The target is an AB hydrolase-1 domain-containing protein from Pseudomonadota.

Target sequence: MDMIGKLGFGTVELMGFLLGGFVAQDIALKAPGRVRKLILTGTGPAGGAGIERVGAVSWPLILKGMLTLRDPKTYLFFTSTPNGRRAANDFLARLKERKLDRDKGPTPRAFLRQLAAIKAWGRQAPQDLGRIRIPVLVANGDNDIMVPTSNSRDLARRIPNADLVIYEDAGHGGIFQYHAEFVPKALAFLAA

Starting minibinder: MEFYKVFNSSEFLEFLMDIFGIESKEEAEKIMKEAKEKYGLNISGVLVKDGDVEIPIFAFERLK

The two are predicted to dock like this:
Amino acid sequence: MDMIGKLGFGTVELMGFLLGGFVAQDIALKAPGRVRKLILTGTGPAGGAGIERVGAVSWPLILKGMLTLRDPKTYLFFTSTPNGRRAANDFLARLKERKLDRDKGPTPRAFLRQLAAIKAWGRQAPQDLGRIRIPVLVANGDNDIMVPTSNSRDLARRIPNADLVIYEDAGHGGIFQYHAEFVPKALAFLAA
Amino acid sequence: MEFYKVFNSSEFLEFLMDIFGIESKEEAEKIMKEAKEKYGLNISGVLVKDGDVEIPIFAFERLK
């Protein structure tokens, strides 16, 4: 029995960000009759260029966050331009407003396991993305340092029925930065 | 990997709010209602566990 059926769904559309994008690709490949559309954001294909090096890219910026007393997502998700800095501040302010207790972020162990999972995906042999025949929307910023933006272009090129949206002066958090454009586009894509 | 379905949980709503820039739980629920009424979509979530890593994925179902 496929995993979507075990969860009590008939057929679904899926959207995943980063690790969720890795898993959503796997689900679409393993249960092709269950997934009608796919949205892949801030993510990349198995074996994608640069994904294996996520740790080498991330650790200096995590240390920078610690030394500057700033949330590392400032540097990991957003560009260093004035526009990118404003986007980071806006994003983190929205997160802070919704949570009464700011010490509930991922444990250091959970974070390290996330990095290991990303690295493992980057080391994996390529999958046959041509088997993903359903409509797919791929979205990212034009300067994603965690999962290099070329991976979003690669997904769009290798998946037969894919649309690509790249946000200008945006990083891994591009869909958060441009949520006012992204959300309506995603809903219209799903409804079409 | 372990899979389970999560609807309107605080964890799923927090992820929805982060992705869609939605600032309150009431606003997120309103967006889910609008998706249903305007676009014919029911929005929910799936949490995938791999050890102590929880990976949320948005799941959308078409209304008949």
């Amino acid at each position: 029995m496929d995993m979507i059926g075990k969860l009590g769904f008939g057929t679904v559309e899926l959207m995943g960000f980063l690790l969720g994008g890795f898993v959503a690709q796997d689900i679409a490949l393993k249960a092709p009759g269950r997934v009608r559309k796919l949205i892949l954001t801030g993510t990349g294909p198995a074996g994608g260029a640069g994904i294996e090096r996520v740790g080498a890219v991330s650790w200096p910026l995590i240390l920078k966050g610690m030394l500057t007393l700033r949330d590392p997502k400032t540097y990991l998700f957003f560009t260093s331009t004035p526009n990118g800095r404003r986007a980071a501040n806006d994003f983190l302010a929205r997160l802070k407003e919704r949570k009464l207790d700011r010490d509930k972020g991922p444990t250091p162990r959970a974070f390290l396991r996330q990095l290991a999972a990303i690295k493992a995906w980057g080391r994996q042999a390529p999958q046959d993305l041509g088997r993903i025949r359903i409509p797919v929307l791929v979205a990212n910023g034009d300067n994603d340092i965690m999962v290099p933006t070329s991976n979003s272009r690669d997904l769009a090129r290798r998946i037969p029925n894919a649309d690509l949206v790249i946000y200008e002066d945006a990083g891994h958090g591009g869909i958060f930065q441009y949520h006012a454009e992204f959300v309506p586009k995603a809903l219209a894509f799903l409804a079409a | 990997m372990e899979f389970y379905k999560v609807f309107n949980s605080s964890e799923f709503l927090e992820f929805l709010m982060d992705i869609f820039g939605i600032e309150s739980k009431e606003e997120a629920e309103k967006i889910m209602k609008e998706a249903k009424e305007k676009y014919g979509l029911n929005i929910s979530g799936v949490l995938v566990k791999d050890g102590d890593v929880e990976i949320p994925i948005f799941a959308f179902e078409r209304l008949k």

All structures and outcomes here are computed, and none is measured by experiment.

## Variant 1

Q: What does F to I at binder position 20 do?

A: The ranking is about the same, so the starting design remains the reference. On the first helix, F20 rests against the target's M15 and V183, which isoleucine only grazes. The binder's I31 now reaches V183, perhaps compensating.

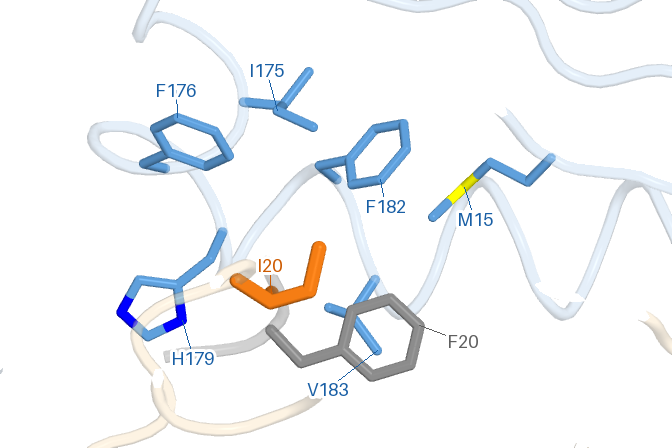
F20I near target M15 and V183, with the old side chain gray, the new one orange and target residues blue. In every panel, a dashed line is a polar contact in that particular model; a bond that most other predictions lack is treated as absent in the text.

## Variant 2

Q: What about E to S at binder position 23?

A: This variant ranks higher and becomes the reference. The loop glutamate sits close to the target's E97, another negative charge. Serine hydrogen-bonds to E97 instead, probably turning a repulsion into an attraction.

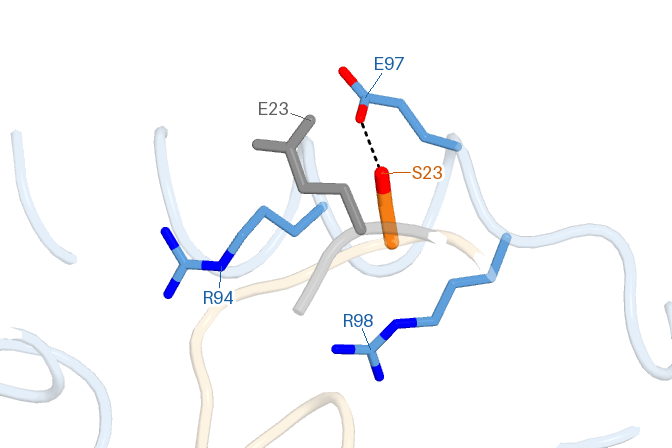
E23S with target R94, E97 and R98.

## Variant 3

Q: How does R to N at binder position 62 fare?

A: It ranks level with the reference and is not kept. Ending the third strand, R62 forms a salt bridge with target E13 and a hydrogen bond to the L190 backbone, but lies near positively charged R36 and K37. Asparagine gives up both attraction and repulsion, which may cancel.

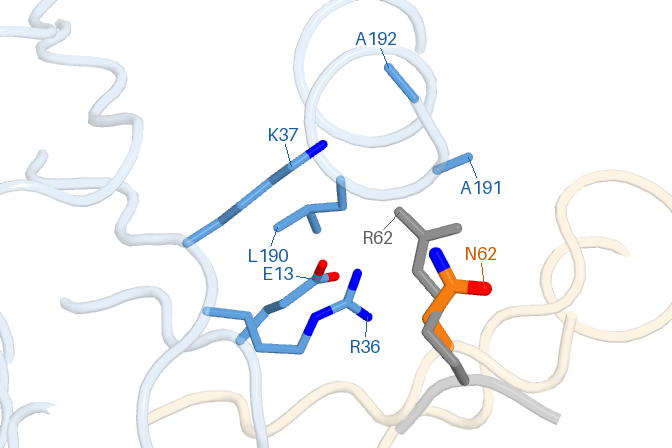
R62N with target E13, R36, K37 and L190.

## Variant 4

Q: What follows from D to S at binder position 50, I to L at 57 and E to K at 61?

A: The ranking hardly moves, and the reference stays. On the third strand, I57 meets target L14, G20 and V23, while leucine keeps only G20. K61 loses the glutamate's contact with target F9, and position 50 contributes little either way. The binder shifts, bringing its F20 against target F176 and F182, which may offset the losses.

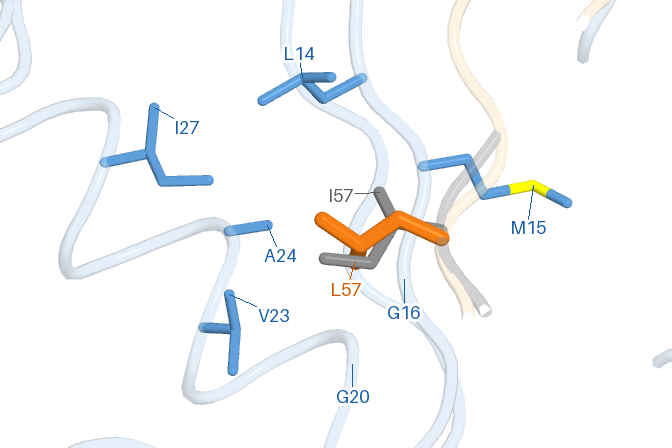
I57L with target L14, G20 and V23.

## Variant 5

Q: What happens with D to P at binder position 18 and I to L at 19?

A: The pair ranks lower and is dropped. Proline cannot keep D18's salt bridge with target R98 and tends to distort helices. L19 leaves target M15, I175 and F182 for F91 and L95, and the binder's S23 loses its hydrogen bond to target E97. Either change could be responsible.

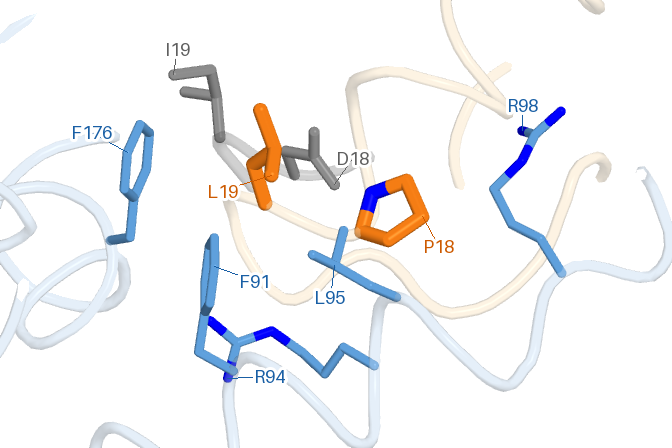
D18P and I19L near target F91, R94 and R98, with the old binder laid onto the new pose.

## Variant 6

Q: And E to F at binder position 61, with R to I at 62?

A: This ranks far lower, leaving the reference in place. F61 touches target F9, as glutamate does, while I62 loses the bonds to target E13 and L190. Variant 3 tolerates that loss, so a likelier cause is the accompanying shift in pose, which separates the binder's first helix from target F17 and costs D18 its aromatic contacts.

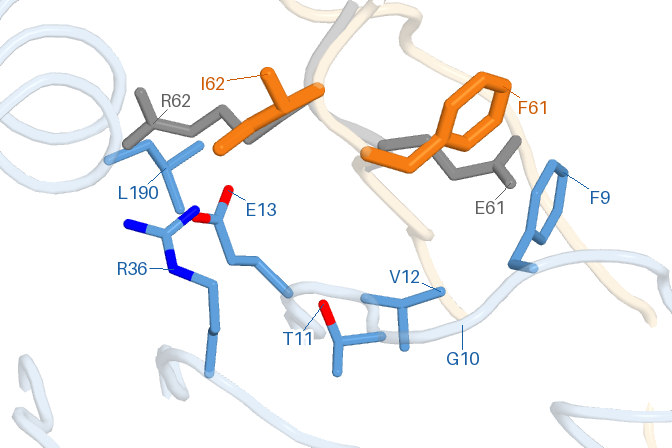
E61F and R62I with target F9, E13 and R36.

## Variant 7

Q: Where do S to V at binder position 44 and R to S at 62 lead?

A: They lead to a lower rank and are discarded. On the second strand, V44 gains contact with target F9, but the binder's V46 loses it. S62 scarcely reaches target E13, and the binder's V53 leaves target Q114. These contacts do not single out a cause.

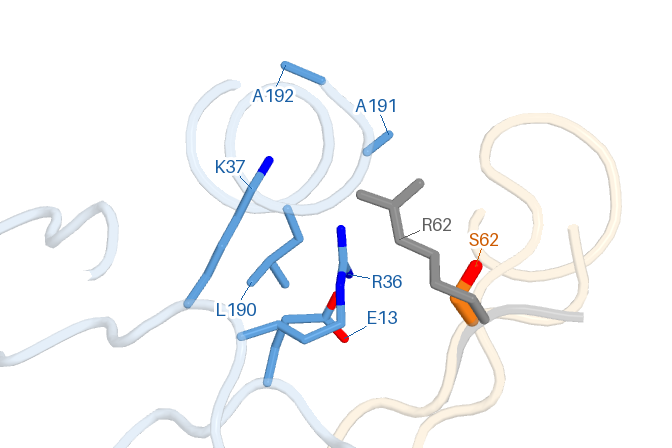
R62S with target E13, R36 and L190.

## Variant 8

Q: What comes of S to E at binder position 23 and I to A at 55?

A: The variant ranks far lower and is set aside. Restoring glutamate removes the hydrogen bond to target E97, undoing variant 2. On the third strand, A55 still touches target L19, though with less hydrophobic surface to offer, which may add to the decline.

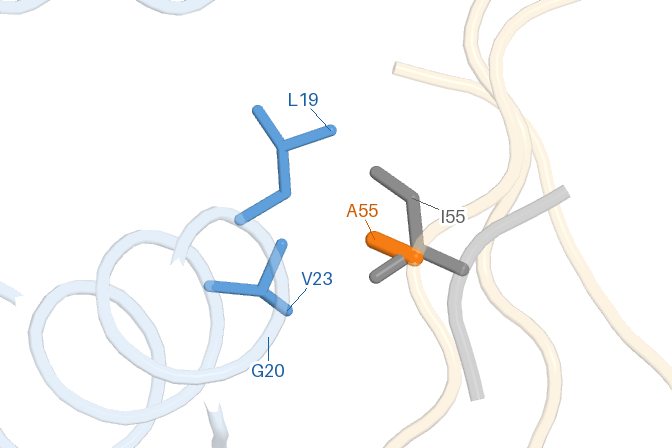
I55A with target L19, G20 and V23.

## Variant 9

Q: How does A to V at binder position 59 compare?

A: It ranks higher, giving a new reference. Alanine on the third strand reaches only target F9, whereas valine also meets V12 and L14. The branched side chain suits a strand and apparently fills spare hydrophobic space.

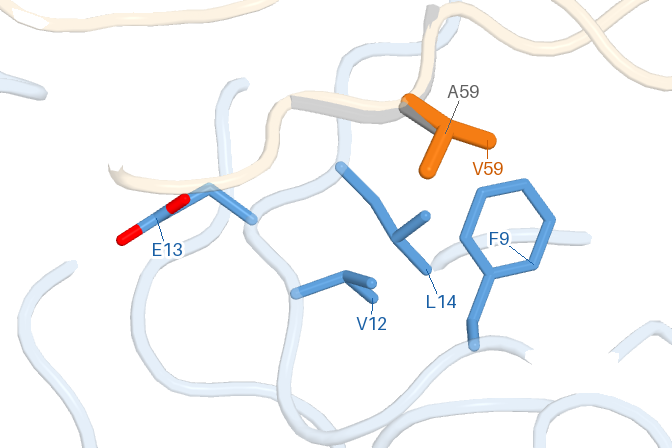
A59V with target F9, V12 and L14.

## Variant 10

Q: What is the effect of G to D at binder position 21?

A: The design ranks lower, so glycine stays. G21, in the loop after the first helix, hardly touches target R94. Aspartate adds a salt bridge to R94 and a hydrogen bond to target H179, so these contacts do not explain the result. The loop may need glycine's backbone freedom.

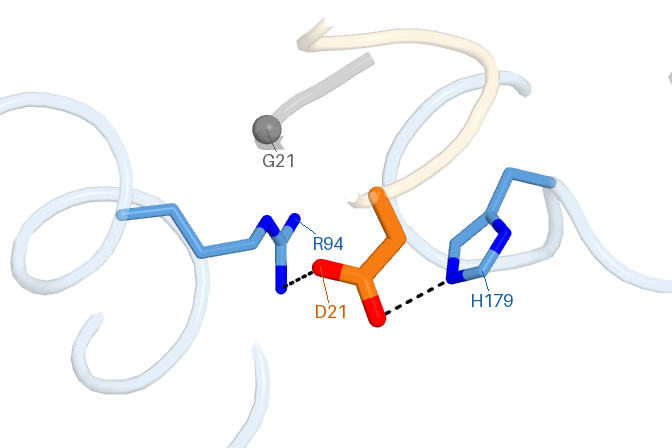
G21D with target R94 and H179, with the old binder laid onto the new pose.

## Variant 11

Q: What about E to K at binder position 11 and I to V at 19?

A: Together they rank higher, and both enter the reference. E11 has no lasting target contact, while lysine comes just within reach of the target's oppositely charged D103. V19 trades isoleucine's contact with target F176 for M15 and F182. Better charge matching or a closer helix fit could explain the gain.

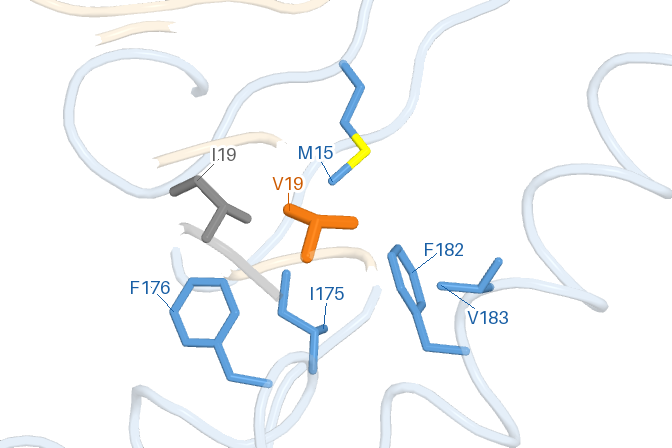
I19V with target M15, F176 and F182, with the old binder laid onto the new pose.

## Variant 12

Q: How do E to R at binder position 14 and L to Y at 41 fare?

A: They rank lower and are not kept. On the first helix, R14 forms salt bridges with target D101 and D103, but loses glutamate's contact with R102 and its hydrogen bond to the D103 backbone. On the second strand, Y41 adds a hydrogen bond to the target's L190 backbone, while the binder's Y39 leaves target L187. The contacts give no clear reason for the drop.

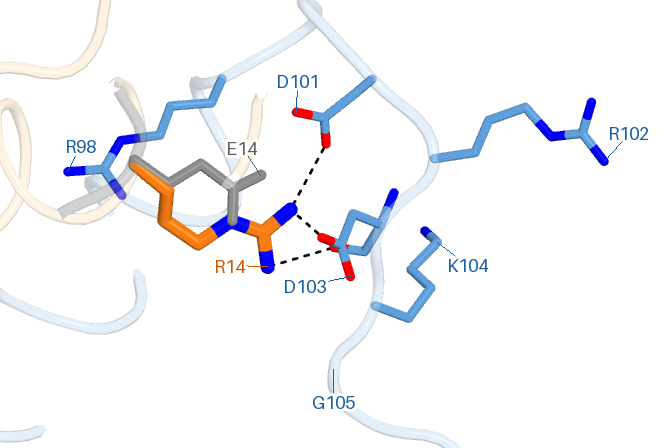
E14R with target D101, R102 and D103.

## Variant 13

Q: What results from V to I at binder position 53, F to L at 58 and R to N at 62?

A: The combination ranks higher and becomes the reference. On the third strand, I53 keeps contact with target R113 and Q114, and L58 keeps the backbone pairing with target M15. N62 retains the hydrogen bond to target L190 without placing a positive charge near R36 and K37. The first helix also gains contacts with target F176 and L187. R62N alone is neutral in variant 3, so credit stays with the group.

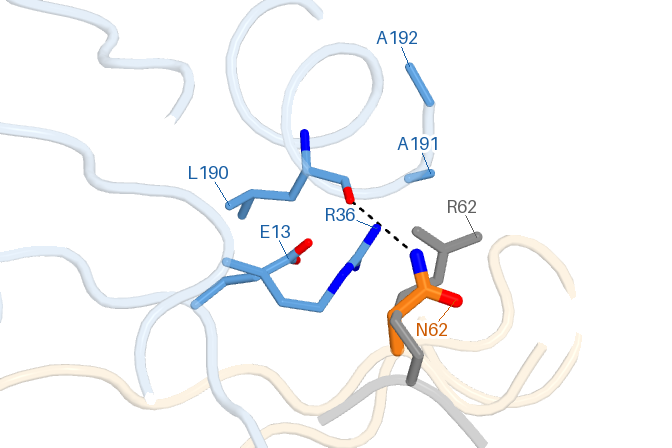
R62N with target E13, R36 and L190.

## Variant 14

Q: What does D to N at binder position 18 do?

A: The rank is essentially unchanged, and D18 stays. Asparagine keeps the contacts with target F91 and F176 and replaces the R98 salt bridge with a hydrogen bond. A polar group of this size seems sufficient, even uncharged.

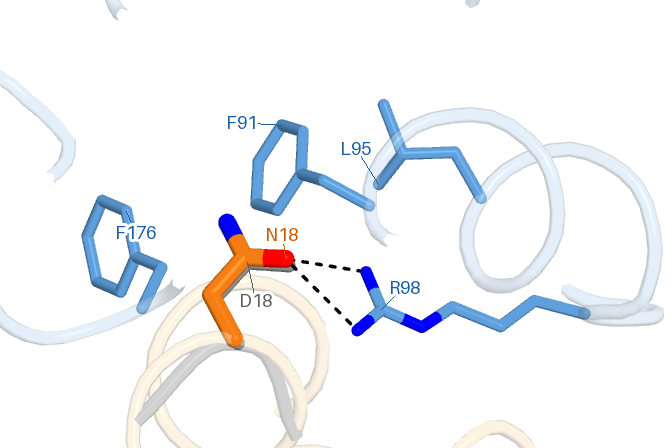
D18N with target F91, R98 and F176.

## Variant 15

Q: And S to N at binder position 10, with V to D at 46?

A: This variant ranks lower and is dropped. On the first helix, N10 adds a hydrogen bond to the target's D101 backbone, which serine only brushes. On the second strand, D46 abandons valine's partners, target L7 and F9, for M3. A charge on this hydrophobic patch is the likelier problem, though it is not tested alone.

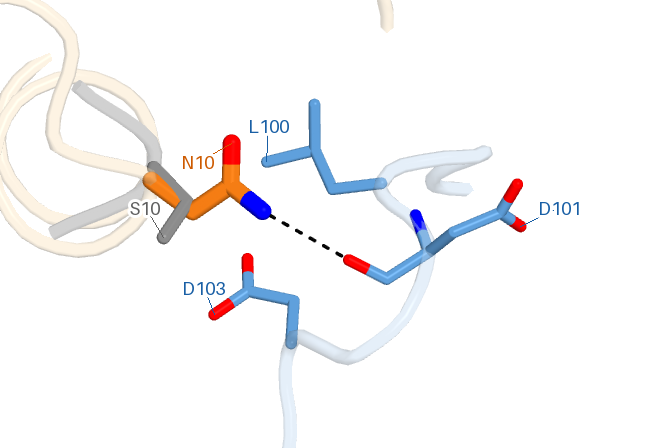
S10N with target L100, D101 and D103.

## Variant 16

Q: What follows from D to L at binder position 18, V to Y at 19 and I to N at 55?

A: The result ranks far lower, and the reference stands. L18 loses the salt bridge to target R98 and only skims F91 and F176. Bulky Y19 leaves target F182 for G16 and F17, possibly displacing the binder's F15, which loses its aromatic partners. N55 sets a polar group against hydrophobic target L19. Any of these may contribute.

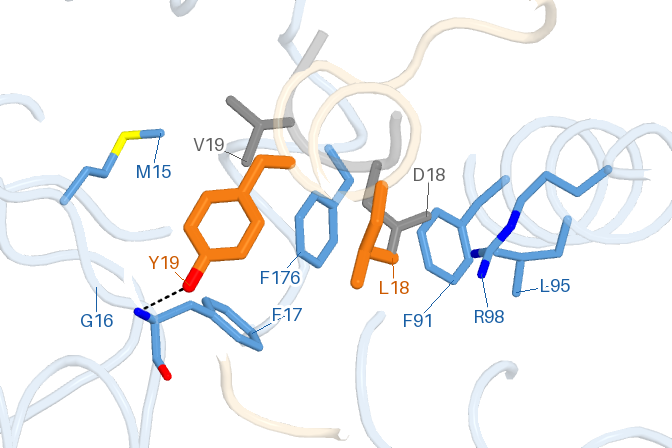
D18L and V19Y with target M15, F17, F91 and R98.

## The resulting design

Variant 13 is the best overall and ranks far higher than the start, with a confidently predicted interface. It carries E11K, I19V, E23S, V53I, F58L, A59V and R62N.

Final sequence: MEFYKVFNSSKFLEFLMDVFGISSKEEAEKIMKEAKEKYGLNISGVLVKDGDIEIPILVFENLK

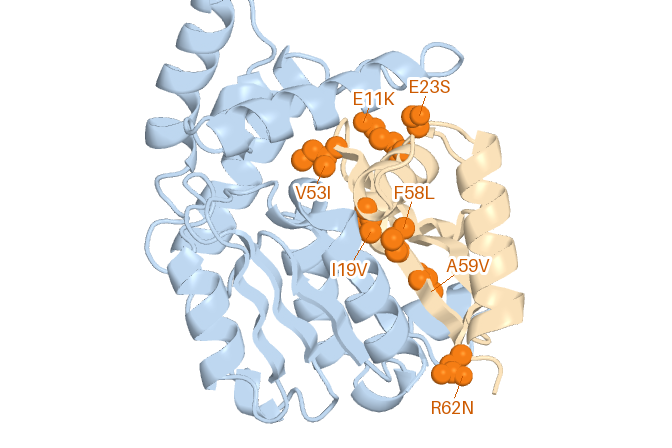
The final complex, with the target pale blue, the binder pale orange and changed side chains as orange spheres.

## What the target wants

The predictions favor a binder strand that pairs, through positions 58 and 60, with the backbone of target M15 and E13. Hydrophobic side chains at binder positions 46, 55, 57 and 59 cover target L7, F9, V12, L14, L19 and V23, with valine preferred over alanine at 59.

On the binder's helix, F15, a compact residue at 19 and a hydrophobic one at 20 meet the patch around target F176, F182 and V183. Aspartate or asparagine at binder position 18 suits target R98, serine at 23 suits target E97, and position 62 accepts arginine or asparagine.

The predictions argue against an acid at binder position 23 and aspartate in place of G21. Less certainly, since these occur only in combinations, they disfavor polar residues at 46 or 55, alanine at 55, proline or leucine at 18, and tyrosine at 19. An added salt bridge is no guarantee of stronger predicted binding.